Our target is a retrotransposon Copia-like N-terminal domain-containing protein from the wild cotton Gossypium stocksii. The site is a largely helical surface with adjoining loops, and our binder is a nanobody.

Here is the target: MTVKLDEKSFFQWQQHVRLIVEGSKLLGFLDGTLPTPSRFVAAPDGTLTSNPDASMFVQQDKLLVSWLLSTISTSLLSCFTIAKTAYDVWTIVNWLFAASTSTKVSRVRHELHSVQKGEVSV

And here is the starting design: QVQLVESGGGVVQPGRSLRLSCAASGSTSGIQLMGWYRQAPGKQRELVASILTKSGSTNYADSVKGRFTISRDNSKNTMYLQMNSLKPEDTAVYYCYAFSNDDDPDEDSGAENYWGQGTQVTVSS

Backbone model:
Amino acid sequence: MTVKLDEKSFFQWQQHVRLIVEGSKLLGFLDGTLPTPSRFVAAPDGTLTSNPDASMFVQQDKLLVSWLLSTISTSLLSCFTIAKTAYDVWTIVNWLFAASTSTKVSRVRHELHSVQKGEVSV
Amino acid sequence: QVQLVESGGGVVQPGRSLRLSCAASGSTSGIQLMGWYRQAPGKQRELVASILTKSGSTNYADSVKGRFTISRDNSKNTMYLQMNSLKPEDTAVYYCYAFSNDDDPDEDSGAENYWGQGTQVTVSS
């Protein structure tokens, strides 16, 4: 791993991760566009049986989570204890780094008591 | 694009409960995380609780664990904070918060933070 996520490396880390997951067709786990398979499917007799696609989905998601967490600096790992899925990890990362920048912009807009879109100052 | 309206604040005695509500309206489909922040006089705004909208996973500040519960009604785009066993140190203005992200590969992050106007919670005898 050439880039680990820390305060200085977010954009490089994000670009690196995005390229890997796009090349591996895993982006849908990160952005939430890949539908989660049903846990059960109907057998020919009408009874419900376990859906192997759901097991495969969970296995792939867990591997992606494990890999993503391995790319995160030790100092930040405590922020990810609540993450259950790759989508959760991706959401938390974007929140941590965007909130820092966006909090400044939102705080300034709030203090001025005017509606001003963040893209004006960004 | 997202408007957040809080309600449920007030004055209560120590040991009592309050339930805060936050209704989100507008372009809410991109909201990935919602939460509550609070700001006591003379202090910086701090995160109290958050919820990931897809998985439902929750996070709490240590000072409120076991007393506060964040929840969300997906059908109404409404988030709640149940505050039990309130203490004087919980006195603050509570702000509803939403994080939205448009993951457009052709642009920089489309992340936006949205804040409500705040609701006062006062815990005193």

The structures and binding outcomes are all computed, with no experimental measurement behind them. Numbering is sequential along each chain, without an antibody scheme. Every edit is on the binder, and each variant is built on the running best, initially the starting design.

We begin with S55G+S57V+N113L. In CDR2, Ser55 hydrogen-bonds to target Asp88 and Ser57 to the backbone of target Ile82, while Asn113 in CDR3 grazes target Ala98 and Ser102. Predicted binding is weaker. No reliable pose emerges, but losing both serine hydroxyls may contribute.

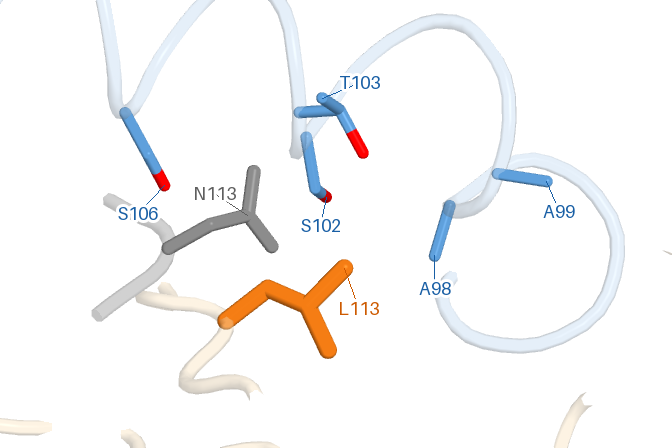
N113L near target Ala98 and Ser102, with the old side chain gray, the new one orange and target residues blue. Throughout, dashed lines are the polar contacts of just the one model drawn; the text follows the consensus of the predictions, so the two can differ.

Next comes S57I+T58L+Y97W. Ser57 bonds to target Ile82, Thr58 brushes it, and Tyr97 in CDR3 both packs against and hydrogen-bonds to target Trp95. The result is a predicted loss. The new contacts are uncertain, though the bulkier side chains could crowd the interface.

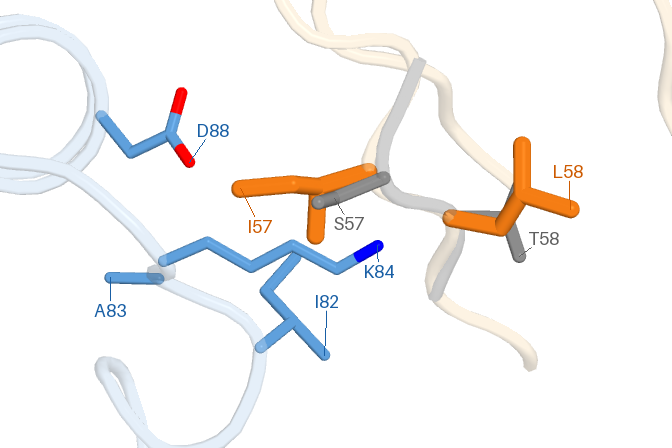
S57I+T58L on the earlier pose, near target Ile82 and Asp88.

Y97L+E112D changes that same partner of target Trp95, along with Glu112 in CDR3, which has no lasting contact. The modelled interaction gets weaker. There is no dependable pose, but leucine lacks the ring and hydroxyl that probably suit the tryptophan.

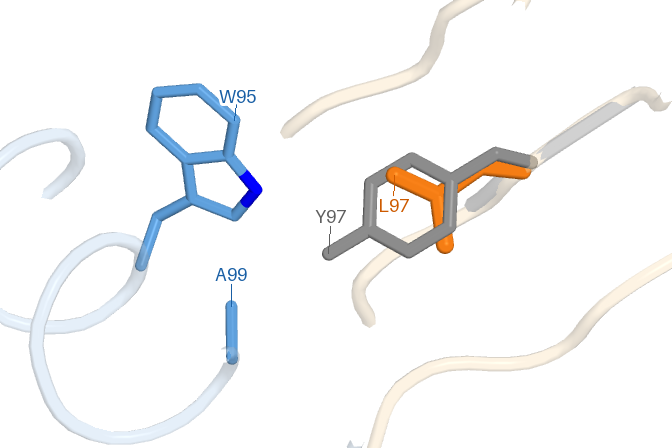
Y97L on the earlier pose, beside target Trp95 and Ala99.

Now take T58I+D103K. Thr58 skims target Ile82, while Asp103 in CDR3 forms a salt bridge with target Arg18 but sits near the like-charged target Asp31. Predicted binding is essentially unchanged, so the running best stays. In a shifted pose, Ile58 still skims Ile82 and Lys103 finds no steady partner. Losing an attraction and a repulsion together may roughly cancel.

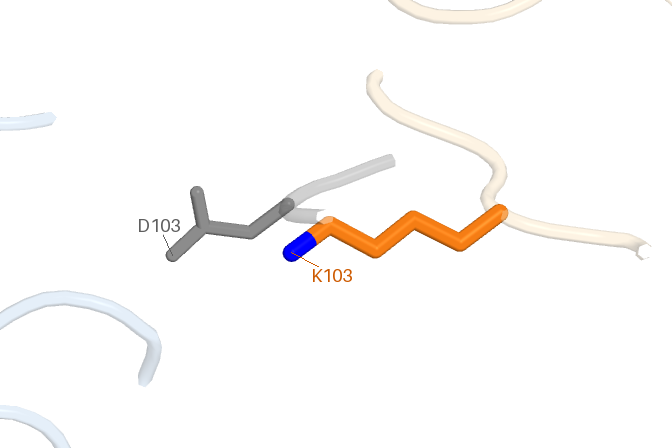
D103K, with the old binder laid onto the new pose.

In S55G+D103E+A111G, we alter the serine bonded to target Asp88, the aspartate paired with target Arg18, and a CDR3 alanine grazing target Ala98 and Ser102. This variant is inferior by the score. Its placement is unresolved; the missing hydroxyl and the flexibility of two glycines are possible causes.

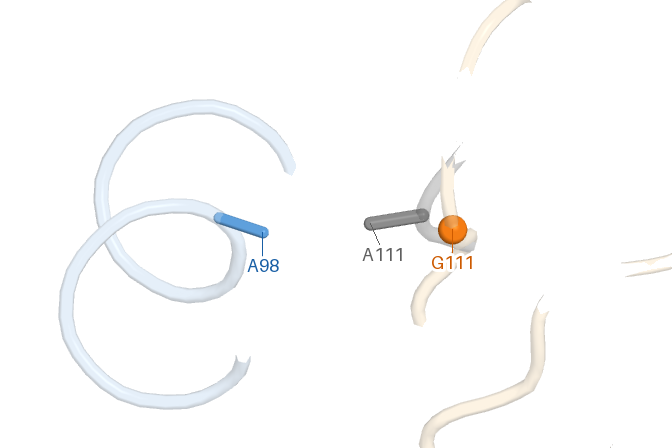
A111G on the earlier pose, near target Ala98.

Consider L52I+N59F, both in CDR2. Leu52 rests against target Ile82, Asp88 and Ile92, and Asn59 against Ile82. The predicted effect is about neutral, and neither edit is kept. With the pose shifted, Ile52 meets target Tyr87, Asp88, Thr91 and Ile92, and Phe59 meets target Ile82, Val115 and Gln116. Binder Ser57 switches its hydrogen bond to target Asp88. This patch seems to tolerate different hydrophobic arrangements.

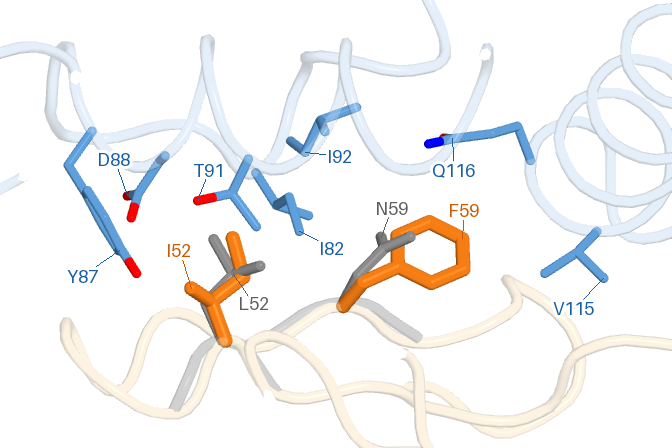
L52I+N59F among target Ile82, Tyr87, Ile92 and Val115.

F99M+N101S takes us to CDR3, where Phe99 lies against target Asn94, Trp95 and Ala98, and Asn101 just reaches Asn94. The predicted effect is negative. No trustworthy pose results, but flexible methionine may be a poor substitute for a flat ring beside tryptophan.

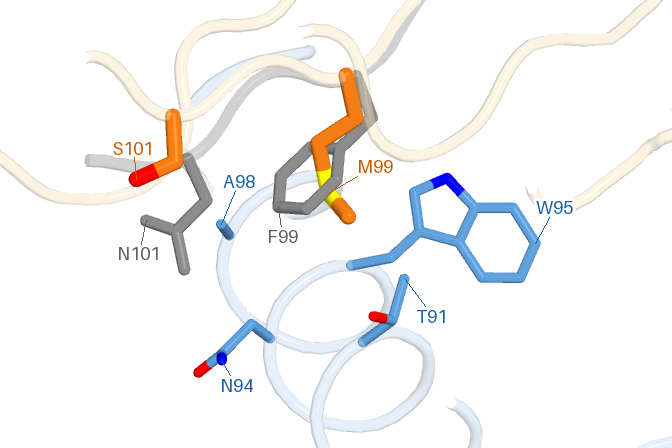
F99M+N101S on the earlier pose, beside target Asn94 and Trp95.

With L33R+N59D, we replace the CDR1 leucine touching target Trp95 and the asparagine touching target Ile82. We get a predicted loss. The geometry is uncertain, though placing charges against nonpolar side chains is plausibly costly.

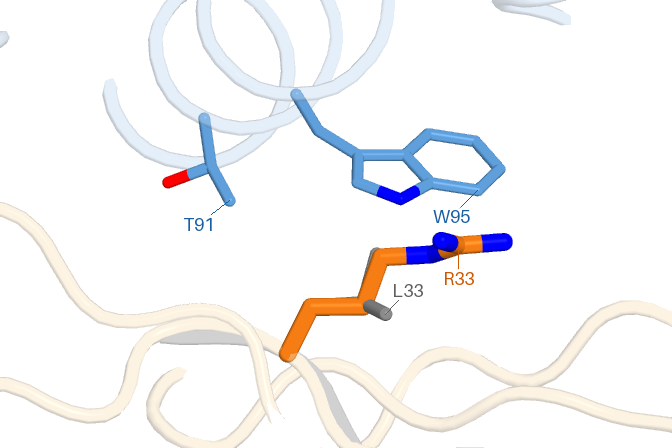
L33R on the earlier pose, near target Thr91 and Trp95.

L52H+S57N changes the leucine against target Ile82, Asp88 and Ile92, and the serine bonded to Ile82. Predicted binding weakens. The model cannot place this variant with confidence; polar histidine may suit those isoleucines less well than leucine does.

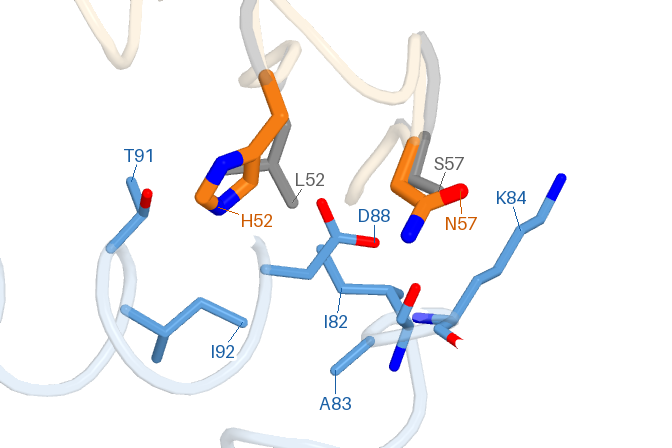
L52H+S57N on the earlier pose, near target Ile82, Asp88 and Ile92.

In S55N+F99W, the outgoing serine bonds to target Asp88, and the phenylalanine contacts target Asn94, Trp95 and Ala98. By the score, this variant is inferior. Without a reliable pose, we can only suspect that one or both larger side chains fit badly.

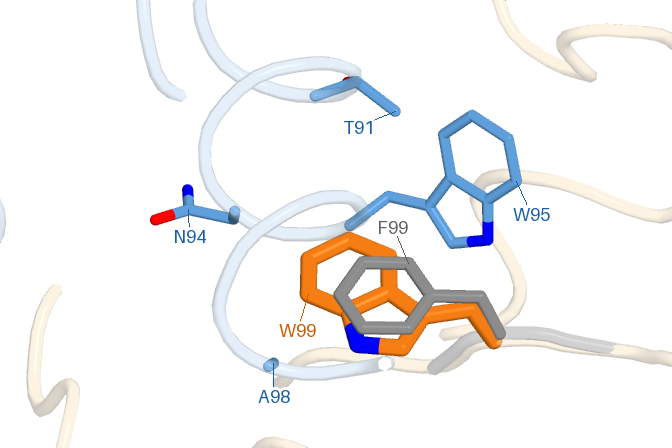
F99W on the earlier pose, beside target Asn94, Trp95 and Ala98.

Next is Q32E+D103Y. Gln32 in CDR1 leans on target Thr91, and Asp103 pairs with target Arg18. The modelled interaction gets weaker. No clear pose tells us why, and either edit could be responsible.

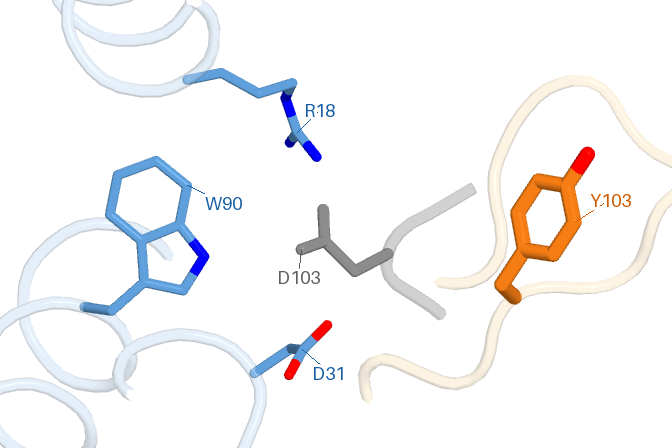
D103Y on the earlier pose, near target Arg18, Asp31 and Trp90.

L52R+Y97F revisits the leucine beside target Ile82 and Ile92 and the tyrosine bonded to target Trp95. The predicted effect is negative. Contacts are unresolved, but a charge in a hydrophobic patch and a missing hydroxyl are both plausible costs.

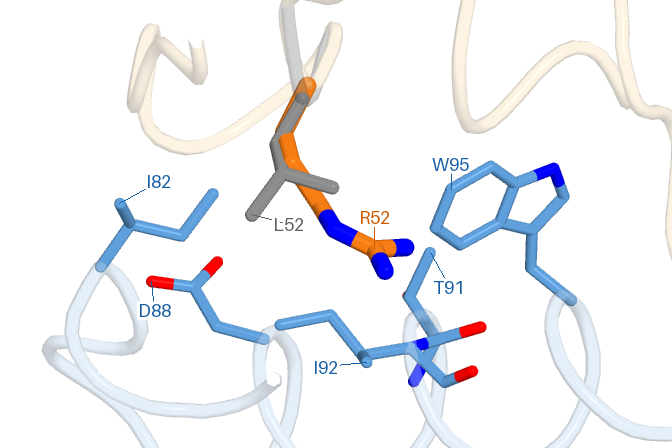
L52R on the earlier pose, among target Ile82, Asp88 and Ile92.

Now take K54R+E107G. Lys54 in CDR2 hydrogen-bonds to the backbone of target Gly32 and lies against target Tyr87; Glu107 in CDR3 has no stable contact. Predicted binding is stronger, and this becomes the running best. Arg54 keeps both interactions and adds packing against Gly32, while Gly107 has no steady partner. The pose also shifts. Arginine's broad, flat tip may help, as may a more flexible, less acidic CDR3.

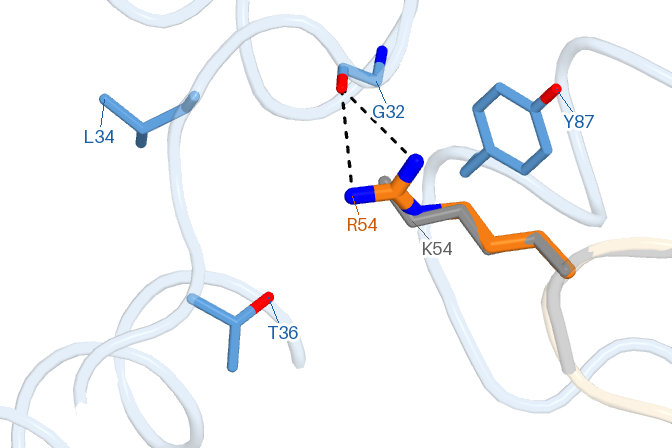
K54R beside target Gly32 and Tyr87.

On that background comes Q32A+S57G+D103Y. Gln32 now hydrogen-bonds to target Tyr87 and touches both it and Thr91. Ser57 still bonds to target Ile82, and Asp103 has no lasting partner. The result is a predicted gain, and all three edits carry forward.

In the shifted pose, Tyr103 packs against target Arg18, Leu27 and Trp90 and hydrogen-bonds to target Glu22. Ala32 retains the packing, Gly57 only brushes Ile82, and binder Asn101 gains a hydrogen bond to target Asn94. The tyrosine's reach is a tempting explanation, but D103Y also appeared in a predicted loss alongside Q32E, so its companions or background probably matter.

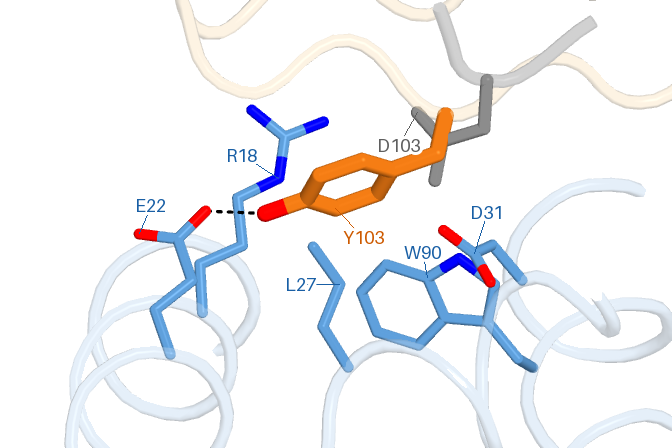
D103Y among target Arg18, Glu22, Leu27 and Trp90.

Consider A32T+D104P. Ala32 touches target Tyr87 and Thr91, and the backbone of Asp104 in CDR3 hydrogen-bonds to target Arg18. The modelled interaction weakens, so both edits are dropped. Thr32 keeps the same neighbours, but the pose moves, Pro104 makes no steady contact, and binder Asn101 loses its bond to target Asn94. Proline, which restricts the backbone and lacks an amide hydrogen, may disturb the loop.

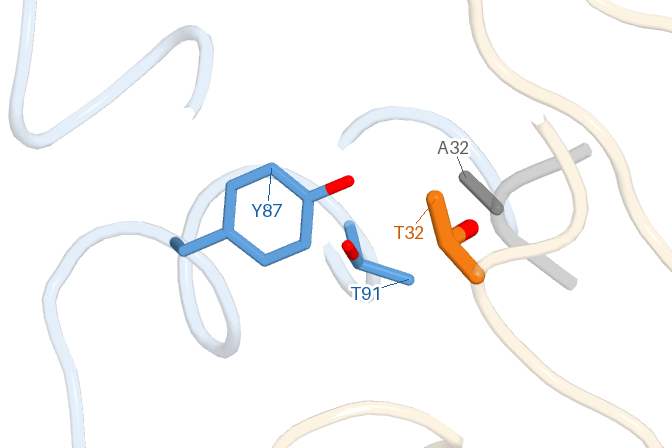
A32T beside target Tyr87 and Thr91.

In L33I+N101I, the outgoing leucine rests on target Trp95, and the asparagine packs against and bonds to target Asn94. This variant is superior by the score and becomes the running best. Ile33 touches target Thr91 as well as Trp95, and Ile101 still packs against Asn94. As the pose shifts, binder Tyr103 gains hydrogen bonds to the backbone and side chain of Thr91. Binder Ala32 loses its packing on Thr91, and binder Leu47 and Tyr97 lose theirs on Trp95. The isoleucines may seat the loops better, though we cannot credit either alone.

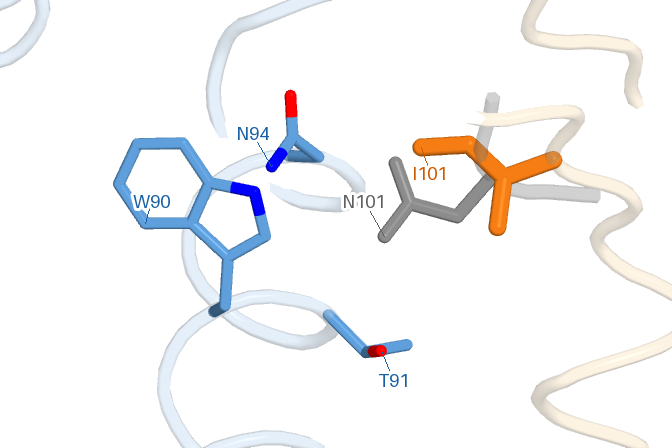
N101I near target Trp90, Thr91 and Asn94.

That gives us the best design overall: QVQLVESGGGVVQPGRSLRLSCAASGSTSGIAIMGWYRQAPGKQRELVASILTRSGGTNYADSVKGRFTISRDNSKNTMYLQMNSLKPEDTAVYYCYAFSIDYDPDGDSGAENYWGQGTQVTVSS

It carries Q32A+L33I+K54R+S57G+N101I+D103Y+E107G. Its predicted binding is far stronger than the starting design's, with moderate confidence in the modelled interface.

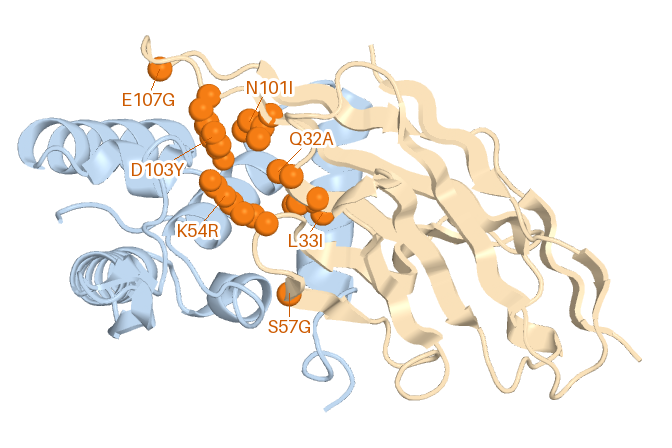
The final complex, with the target pale blue, the binder pale orange and the changed side chains as orange spheres.

So what does this target want? Along its helix, the predictions favor hydrophobic and aromatic binder residues: Ile33 and Phe99 against target Trp95, Tyr97 hydrogen-bonded to it, and Ile101 against target Asn94. They favor a tyrosine at binder position 103, which ends up bonded to target Thr91 and packed against Asp31, Tyr87 and Trp90.

In CDR2, they favor an aliphatic residue at 52 for the patch around target Ile92, arginine at 54 for target Gly32 and Tyr87, and serine at 55 for target Asp88. Small side chains appear to suit binder positions 32 and 57.

The predictions argue against charges at binder positions 33 and 52, proline at 104, and replacing Ser55, Tyr97 or Phe99. Because the edits always came in groups, each of these preferences remains an inference.